Client: The target is the ribonuclease P protein component from the Patescibacteria group.

Target sequence: MLPRVNRLNKQKDFEAVFSRGKLKQDSFLLVRGLPNTYEFSRFGFIVSTRVSKKAVARNRLRRQMSEIIRINLKRIKKGFDIVLAARAKLVGVSYKEMEDVLLGLLKNMNIYV

Starting minibinder: MKSLKEYREELRKLLEYYKNKFDIDNALTFFGKIMELLRRAEKEVDKKKRKKLKKIRKETRDFPYDLLEVTEEEIKKEKKKIAKKILKVLKQ

Computed backbone of the complex, before any changes:
């Protein structure tokens, strides 16, 4: 599981990222990032009911994205609030493909080393 | 402390700036700014209006999370809907 300090939980914090964050995206997912004032980055994961009607499938997808972040946390810059949102095309891709897309977008944002 | 008139003007400026901007980046930004406007206004209005603004914010809460999968027309409709609801409260 992602450490508690690295979780973006509060709706107002998501709203700040929406309001002022910078966006990178492709056909699989969207990433939006906003500098914060902490010594750590925080991550929020969005999977809409329009991506899948099945709660189990949405939760599995959120867990997969969260695990990719957890494993690679040391290579992600600190001090950012980051929202990752799945597009429907992300459903059914392999874990490896999901990892490549996700980390590639973070690299394009200059927050993955 | 902002007056109700100042919040109405802030809303009007957001609506004008984003009126023809329906790409995902601008749509997320618009709804994020609307939610932040609502949170600020809630702190500065009477109890009756605060409840109404909070209800609007909570009713719209999930729409930005769906933006990747909605059409331009749905975005336009939601912008009009939330603006009308907010203005009704802020106009008295």
């Amino acid at each position: 599981m992602l450490p508690r300090v690295n979780r973006l939980n509060k709706q107002k914090d998501f709203e700040a990222v929406f309001s002022r964050g910078k966006l990178k995206q492709d056909s699989f997912l969207l990433v939006r990032g906003l500098p914060n004032t902490y010594e750590f980055s925080r991550f929020g994961f969005i999977v809409s009911t329009r991506v899948s009607k099945k709660a189990v499938a949405r939760n599995r997808l959120r867990r997969q994205m969260s695990e990719i972040i957890r494993i690679n946390l040391k290579r992600i810059k600190k001090g950012f609030d980051i929202v990752l949102a799945a597009r429907a095309k992300l459903v059914g891709v392999s874990y490896k493909e999901m990892e490549d897309v996700l980390l590639g977008l973070l690299k394009n944002m200059n927050i993955y080393v | 402390m902002k007056s109700l008139k100042e919040y109405r003007e802030e809303l009007r400026k957001l609506l004008e700036y984003y009126k023809n901007k329906f790409d995902i980046d601008n749509a997320l930004t618009f709804f994020g700014k609307i939610m932040e406007l609502l949170r600020r206004a809630e702190k500065e209005v009477d109890k009756k209006k605060r409840k109404k603004l909070k209800k609007i914010r909570k009713e719209t809460r999930d729409f930005p999370y769906d933006l990747l999968e909605v059409t331009e027309e749905e975005i336009k409709k939601e912008k009009k809907k939330i603006a009308k609801k907010i203005l009704k409260v802020l106009k008295q």

Consultant: Every structure and binding outcome here is computed rather than measured.

Client: What happens with methionine in place of the binder's Glu36, lysine in place of Tyr65, aspartate in place of Leu68 and alanine in place of Glu69?

Consultant: Predicted affinity is far lower, with no reliable bound structure. Originally, Tyr65 rests against the target's Phe14, Phe18 and Ile46, and Leu68 against its Leu30, Ala85 and Arg87. Charges probably suit these largely nonpolar surfaces poorly. Methionine also cannot keep Glu36's salt bridge to target Arg20, so no single cause stands out.

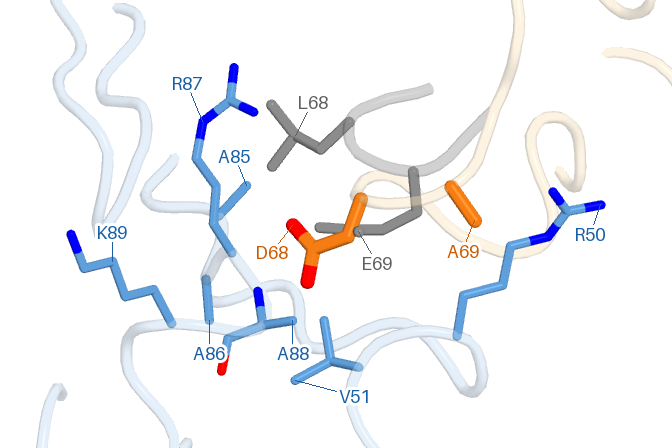
Aspartate 68 and alanine 69, overlaid on the starting pose near target Arg50, Arg87 and Ala88, with old side chains gray, new ones orange and target residues blue. Dashes in these pictures mark polar contacts in a single prediction; only those that persist from model to model count as bonds in the text.

Client: And valine in place of Ile24, methionine in place of Leu28, proline in place of Leu68 and glutamine in place of Glu78?

Consultant: This variant is predicted to impair binding severely. Position 24 shifts from target Leu30 to Leu23, and position 68 retains only target Arg87. Met28 keeps leucine's partners, and position 78 has no stable contact either way. Binder Tyr65 also loses target Phe14, but the blame cannot be apportioned.

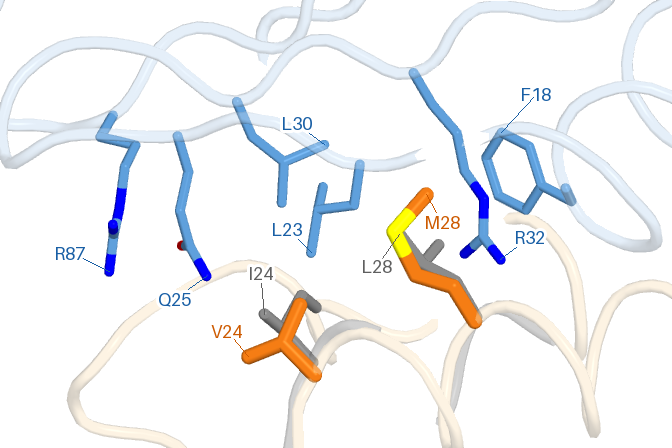
Methionine 28 and valine 24 with target Phe18, Leu23, Leu30 and Arg32.

Client: What about threonine in place of Glu74?

Consultant: It scores far below the starting design in the predictions. Glu74, in the binder's fourth helix, forms a salt bridge with target Arg50, which short, neutral threonine cannot replace. Binder Glu69 also loses its backbone hydrogen bond to that arginine, and Tyr65 its contact with target Phe14. The salt bridge may therefore steady the neighboring interface.

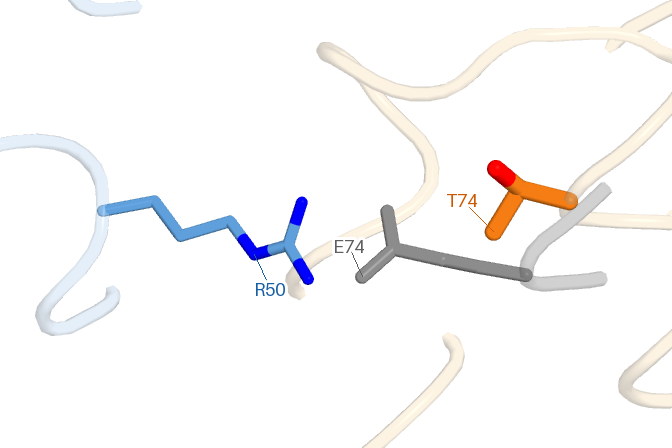
Threonine 74 with target Arg50.

Client: Leucine in place of Lys49?

Consultant: That is predicted to be tolerated, with little change. Neither side chain at this third-helix position engages the target consistently. The starting sequence remains the working design.

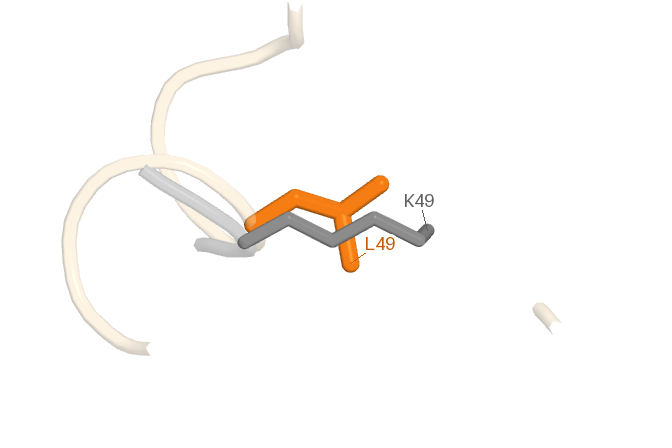
Leucine 49, with no target residue close enough to draw.

Client: How about phenylalanine in place of Leu28, alanine in place of Gly32, alanine in place of Leu68 and arginine in place of Glu74?

Consultant: The combination is predicted to be highly damaging, and no dependable complex emerges. Arginine puts a positive charge where glutamate paired with target Arg50, inviting repulsion. Binder Gly32 only grazes target Glu15, Phe18 and Ser19, but enlarging it together with Leu28 could crowd that surface.

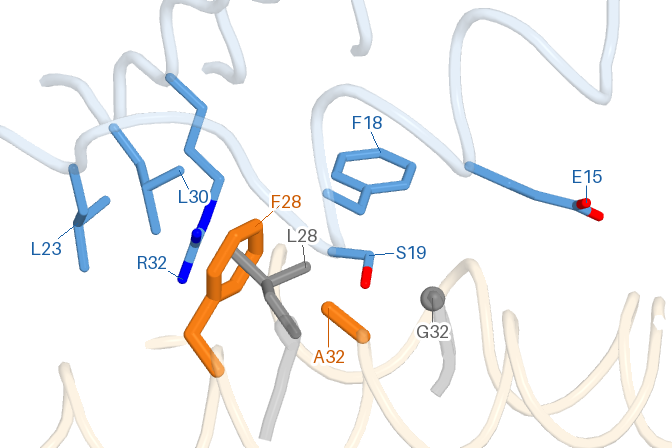
Phenylalanine 28 and alanine 32 near target Phe18, Ser19, Leu30 and Arg32.

Client: Take threonine in place of Gly32, glutamine in place of Arg39, aspartate in place of Tyr65 and histidine in place of Asp66.

Consultant: Together they are predicted to diminish binding sharply, leaving the placement uncertain. Glutamine cannot reproduce Arg39's salt bridge to target Glu15, and aspartate swaps an aromatic ring for a charge beside the target's phenylalanines. Asp66's hydrogen bond to target Ser48 is also at risk. Any of these could contribute.

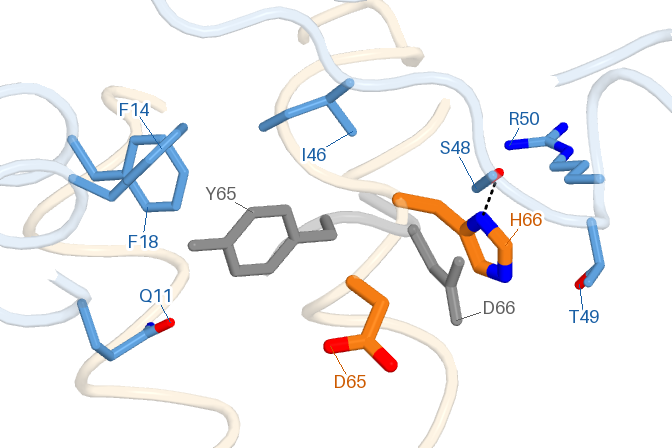
Histidine 66 and aspartate 65 near target Phe14, Phe18, Ile46 and Ser48.

Client: What of phenylalanine in place of Glu36, alanine in place of Arg39, asparagine in place of Pro64 and aspartate in place of Glu69?

Consultant: Modelled affinity is much lower, without a trustworthy binding position. The binder's second helix gives up the charges that pair with target Arg20 and Glu15. Polar asparagine replaces a proline resting on target Phe18, and aspartate may be too short for Glu69's hydrogen bond to the backbone of target Ala88.

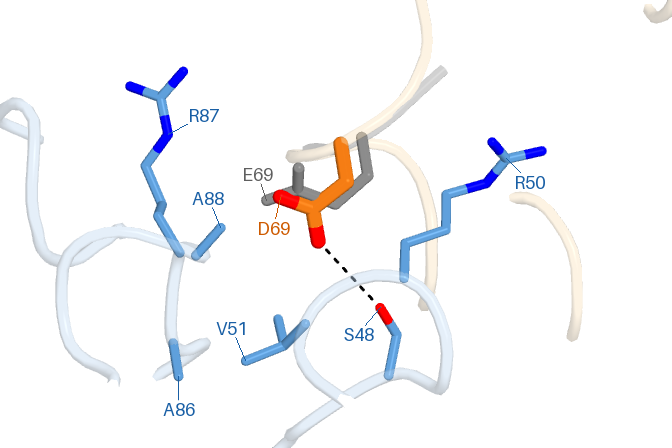
Aspartate 69 near target Arg50, Val51, Arg87 and Ala88.

Client: And asparagine in place of Asp25, glutamate in place of Leu28, aspartate in place of Glu36 and aspartate in place of Glu74?

Consultant: These are predicted to be very damaging, with no convincing complex. Asparagine removes the charge that pairs with target Arg32, while glutamate brings one against target Phe18 and Leu30. The aspartates keep their charge but may fall short of target Arg20 and Arg50. These effects cannot be separated.

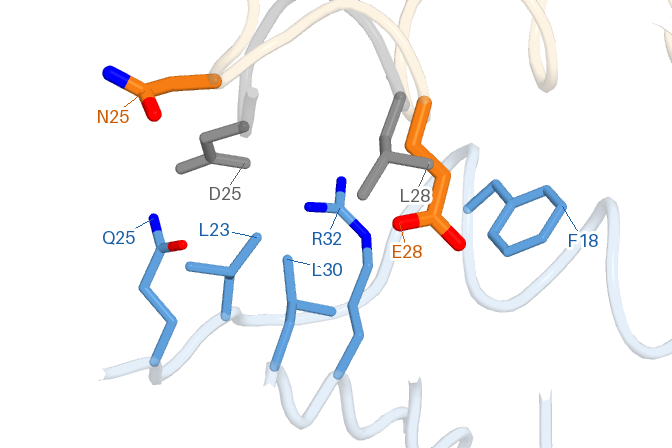
Glutamate 28 and asparagine 25, overlaid on the starting pose near target Phe18, Leu23, Leu30 and Arg32.

Client: Suppose we have glutamate in place of Lys33, tryptophan in place of Arg39, glycine in place of Asp66 and glutamine in place of Glu69.

Consultant: Predicted binding falls steeply, and the binder finds no reliable position. Lys33 originally lies against target Ser19. Reversing its charge, while removing the side chains that bond to target Glu15 and Ser48, plausibly disrupts several polar contacts at once.

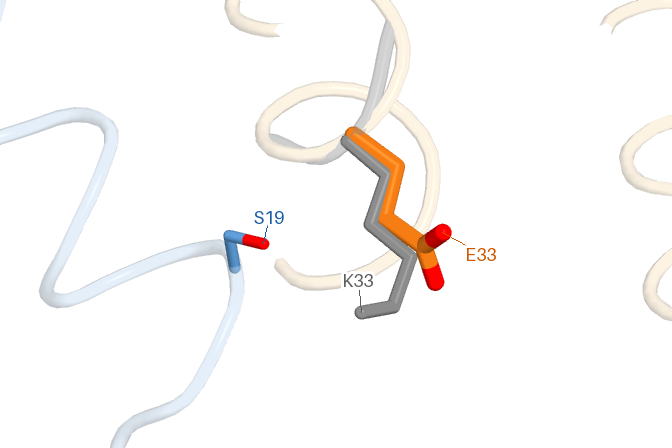
Glutamate 33, overlaid on the starting pose beside target Ser19.

Client: What about methionine in place of Leu28 by itself?

Consultant: It is predicted to improve binding and becomes the working design. Like leucine, this second-helix methionine nestles against target Phe18, Leu30 and Arg32, while binder Lys33 gains a hydrogen bond to the backbone of target Ser19. A flexible, unbranched nonpolar chain may let the helix settle more snugly. The earlier variant containing Met28 presumably suffered from its other changes.

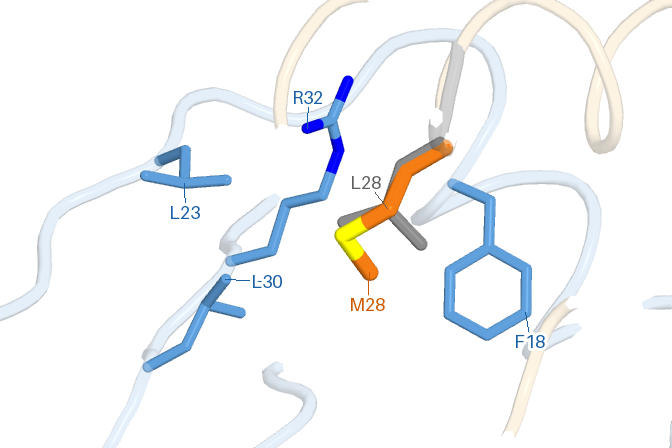
Methionine 28 with target Phe18, Leu23, Leu30 and Arg32.

Client: On that background, histidine in place of Leu68?

Consultant: It is predicted to diminish binding greatly. This loop residue keeps target Arg87 but leaves Leu30 and Ala85. Binder Lys33 loses target Ser19, and Tyr65 loses Phe14, despite new bonds from binder Arg57 to target Gln11 and Glu15. Such scattered effects suggest the polar ring fits poorly and shifts the whole binder.

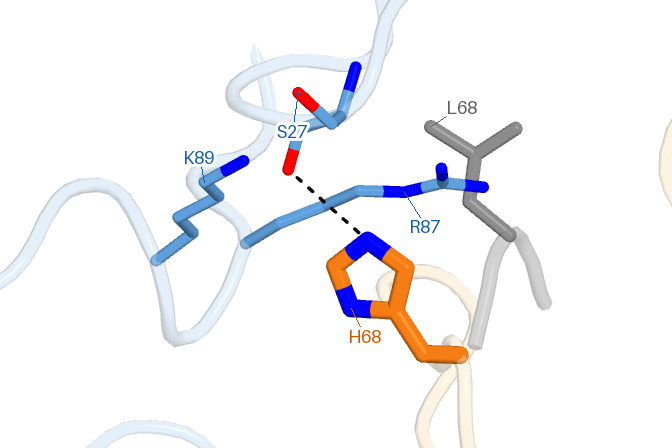
Histidine 68 near target Ser27, Arg87 and Lys89, with the previous binder overlaid on the new pose.

Client: How about tyrosine in place of Thr29, phenylalanine in place of Pro64, isoleucine in place of Tyr65 and serine in place of Asp66?

Consultant: The computed result is far below the working design, with no credible bound arrangement. Large rings replace compact Thr29, which hydrogen-bonds to target Arg32, and Pro64, which touches target Phe18. Crowding is plausible, and isoleucine may not cover the patch that Tyr65 does.

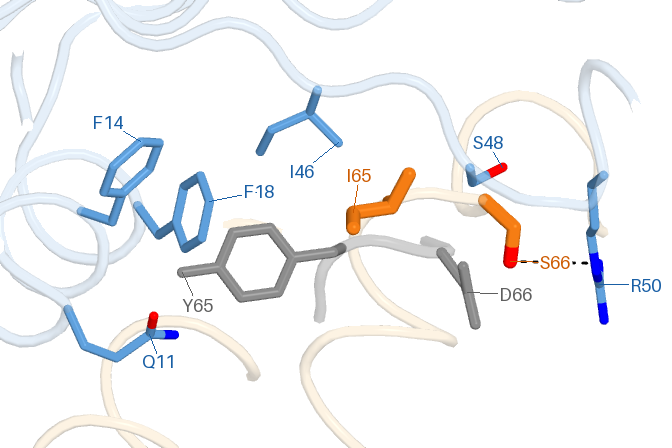
Isoleucine 65 and serine 66 near target Phe14, Phe18, Ile46 and Ser48.

Client: Lysine in place of Arg61?

Consultant: Predicted affinity is essentially unchanged, and the change is not kept. Both long, positive side chains lie against target Gln11. Lys61 adds a hydrogen bond to it through its backbone, without evident benefit.

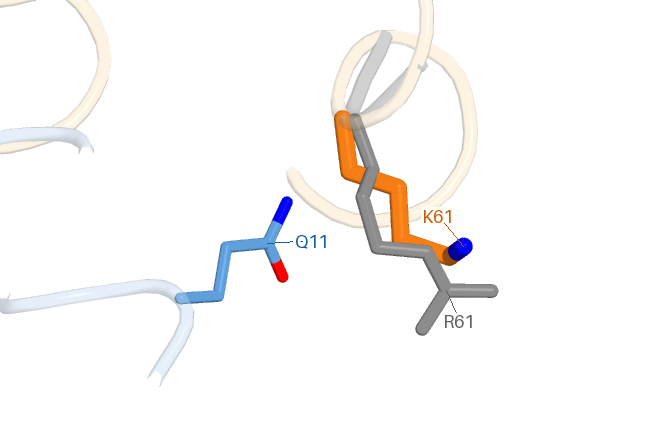
Lysine 61 with target Gln11.

Client: What happens with serine in place of Thr29, leucine in place of Lys58, proline in place of Leu68 and alanine in place of Val70?

Consultant: This set is predicted to boost binding, and all four changes enter the working design. Position 29 trades its hydrogen bond to target Arg32 for bonds to the backbone of target Phe18 and Ser19. Pro68 gives up leucine's packing, but its backbone hydrogen-bonds to target Arg87. Ala70 only brushes target Arg50, which gains a salt bridge from binder Asp66, perhaps because the smaller neighbor leaves room. Position 58 remains without lasting target contact.

No change can be credited individually. Pro68 also appeared in a variant predicted to be much weaker, so its value may depend on its companions.

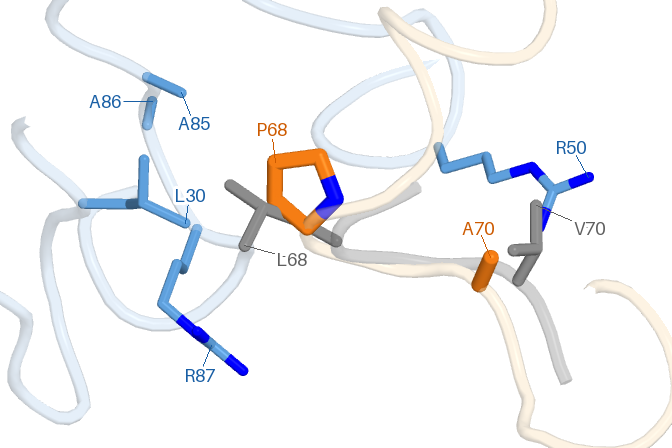
Proline 68 and alanine 70 near target Leu30, Arg50, Ala85 and Arg87.

Client: Isoleucine in place of Glu44?

Consultant: It is predicted to be tolerated but brings no gain, so it is not adopted. This second-helix position has no persistent target partner before or after.

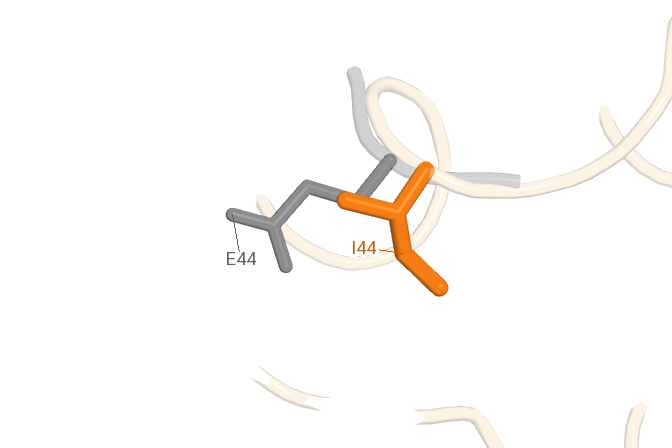
Isoleucine 44, with no target residue near enough to show.

Client: And tyrosine in place of Asp25, tryptophan in place of Met28, histidine in place of Met35 and isoleucine in place of Pro64?

Consultant: Binding is predicted to be heavily impaired, and the bound structure is uncertain. Tyrosine forfeits the salt bridge to target Arg32, and tryptophan may overfill methionine's space by target Phe18 and Leu30. The contacts of Met35 with target Glu15 and Pro64 with target Phe18 may suffer too.

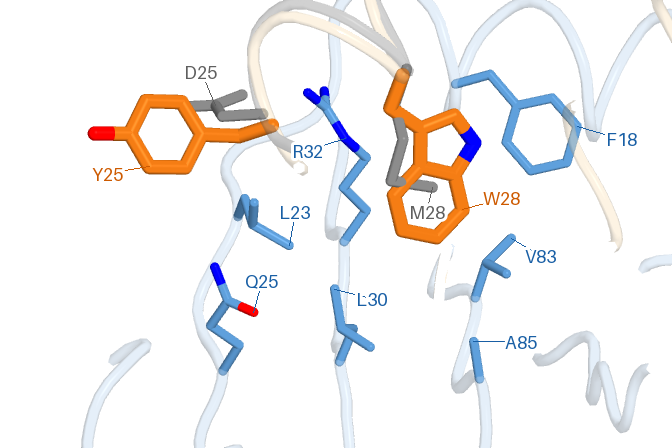
Tryptophan 28 and tyrosine 25 near target Phe18, Leu23, Leu30 and Arg32.

Client: Asparagine in place of Asp46?

Consultant: In the predictions it scores level with the working design, which stays as it is. Neither residue in this binder loop holds on to the target, so the charge appears dispensable.

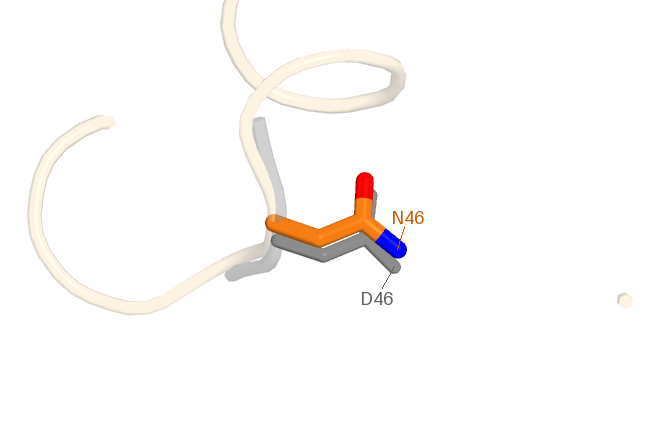
Asparagine 46, with no target residue within drawing range.

Client: What about threonine in place of Lys33, asparagine in place of Arg39, histidine in place of Tyr65 and tyrosine in place of Pro68?

Consultant: Expected affinity is far lower, with no dependable complex. The shorter residues at 33 and 39 probably cannot keep the bonds to target Ser19 and Glu15. Histidine offers less nonpolar surface than Tyr65, and tyrosine at 68 may reshape the loop beside target Arg87.

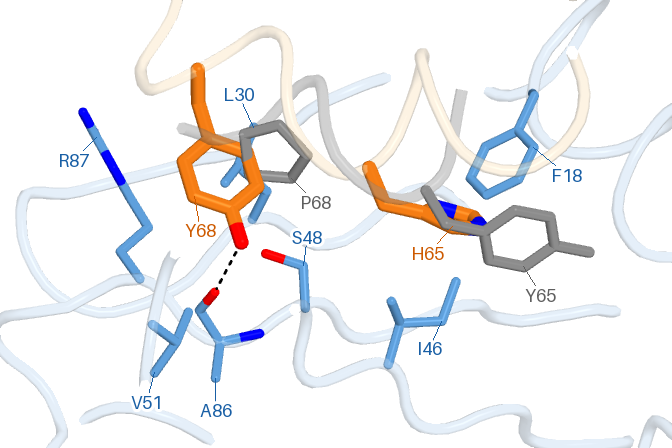
Tyrosine 68 and histidine 65 near target Phe18, Leu30, Ile46 and Arg87.

Client: Which design comes out best overall?

Consultant: The one carrying Met28, Ser29, Leu58, Pro68 and Ala70. It is predicted to bind better than the start, with a confidently modelled interface.

Final sequence: MKSLKEYREELRKLLEYYKNKFDIDNAMSFFGKIMELLRRAEKEVDKKKRKKLKKIRLETRDFPYDLPEATEEEIKKEKKKIAKKILKVLKQ

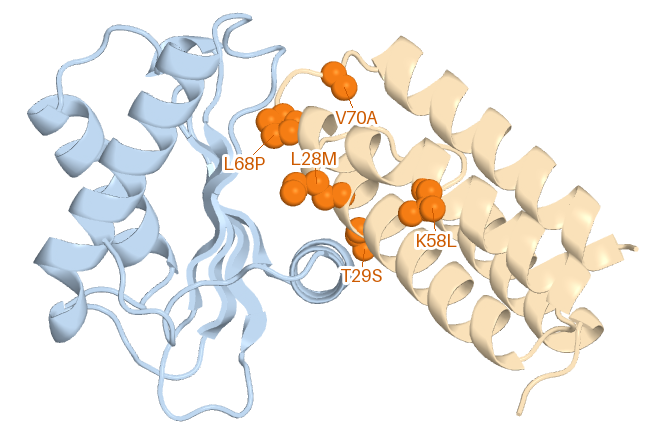
The final complex, with the target pale blue, the binder pale orange and side chains differing from the start as orange spheres.

Client: What does this target want from a binder?

Consultant: The predictions favor nonpolar cover for the target's Phe14, Phe18, Leu30 and Ile46, supplied by binder Ile24, Met28, Pro64 and Tyr65. At 28, flexible methionine is preferred to leucine.

Around that patch, they favor complementary charges: binder Asp25 for target Arg32, Glu36 for Arg20, Arg39 for Glu15, and both Asp66 and Glu74 for Arg50. Of these, only Glu74 is supported by a change made alone. Binder Ser29 and Lys33 hydrogen-bond to the backbone of target Ser19, and Glu69 to that of target Ala88. Compact Pro68 and Ala70 suit the loop, at least alongside Ser29 and Leu58. Binder positions 44, 46 and 49 appear permissive, and 61 accepts lysine.

The clearest things to avoid are threonine at 74 and histidine at 68. The predictions also argue against charges or oversized rings on the nonpolar patch and against shortening or neutralizing the salt-bridge partners, though that evidence comes from combined changes.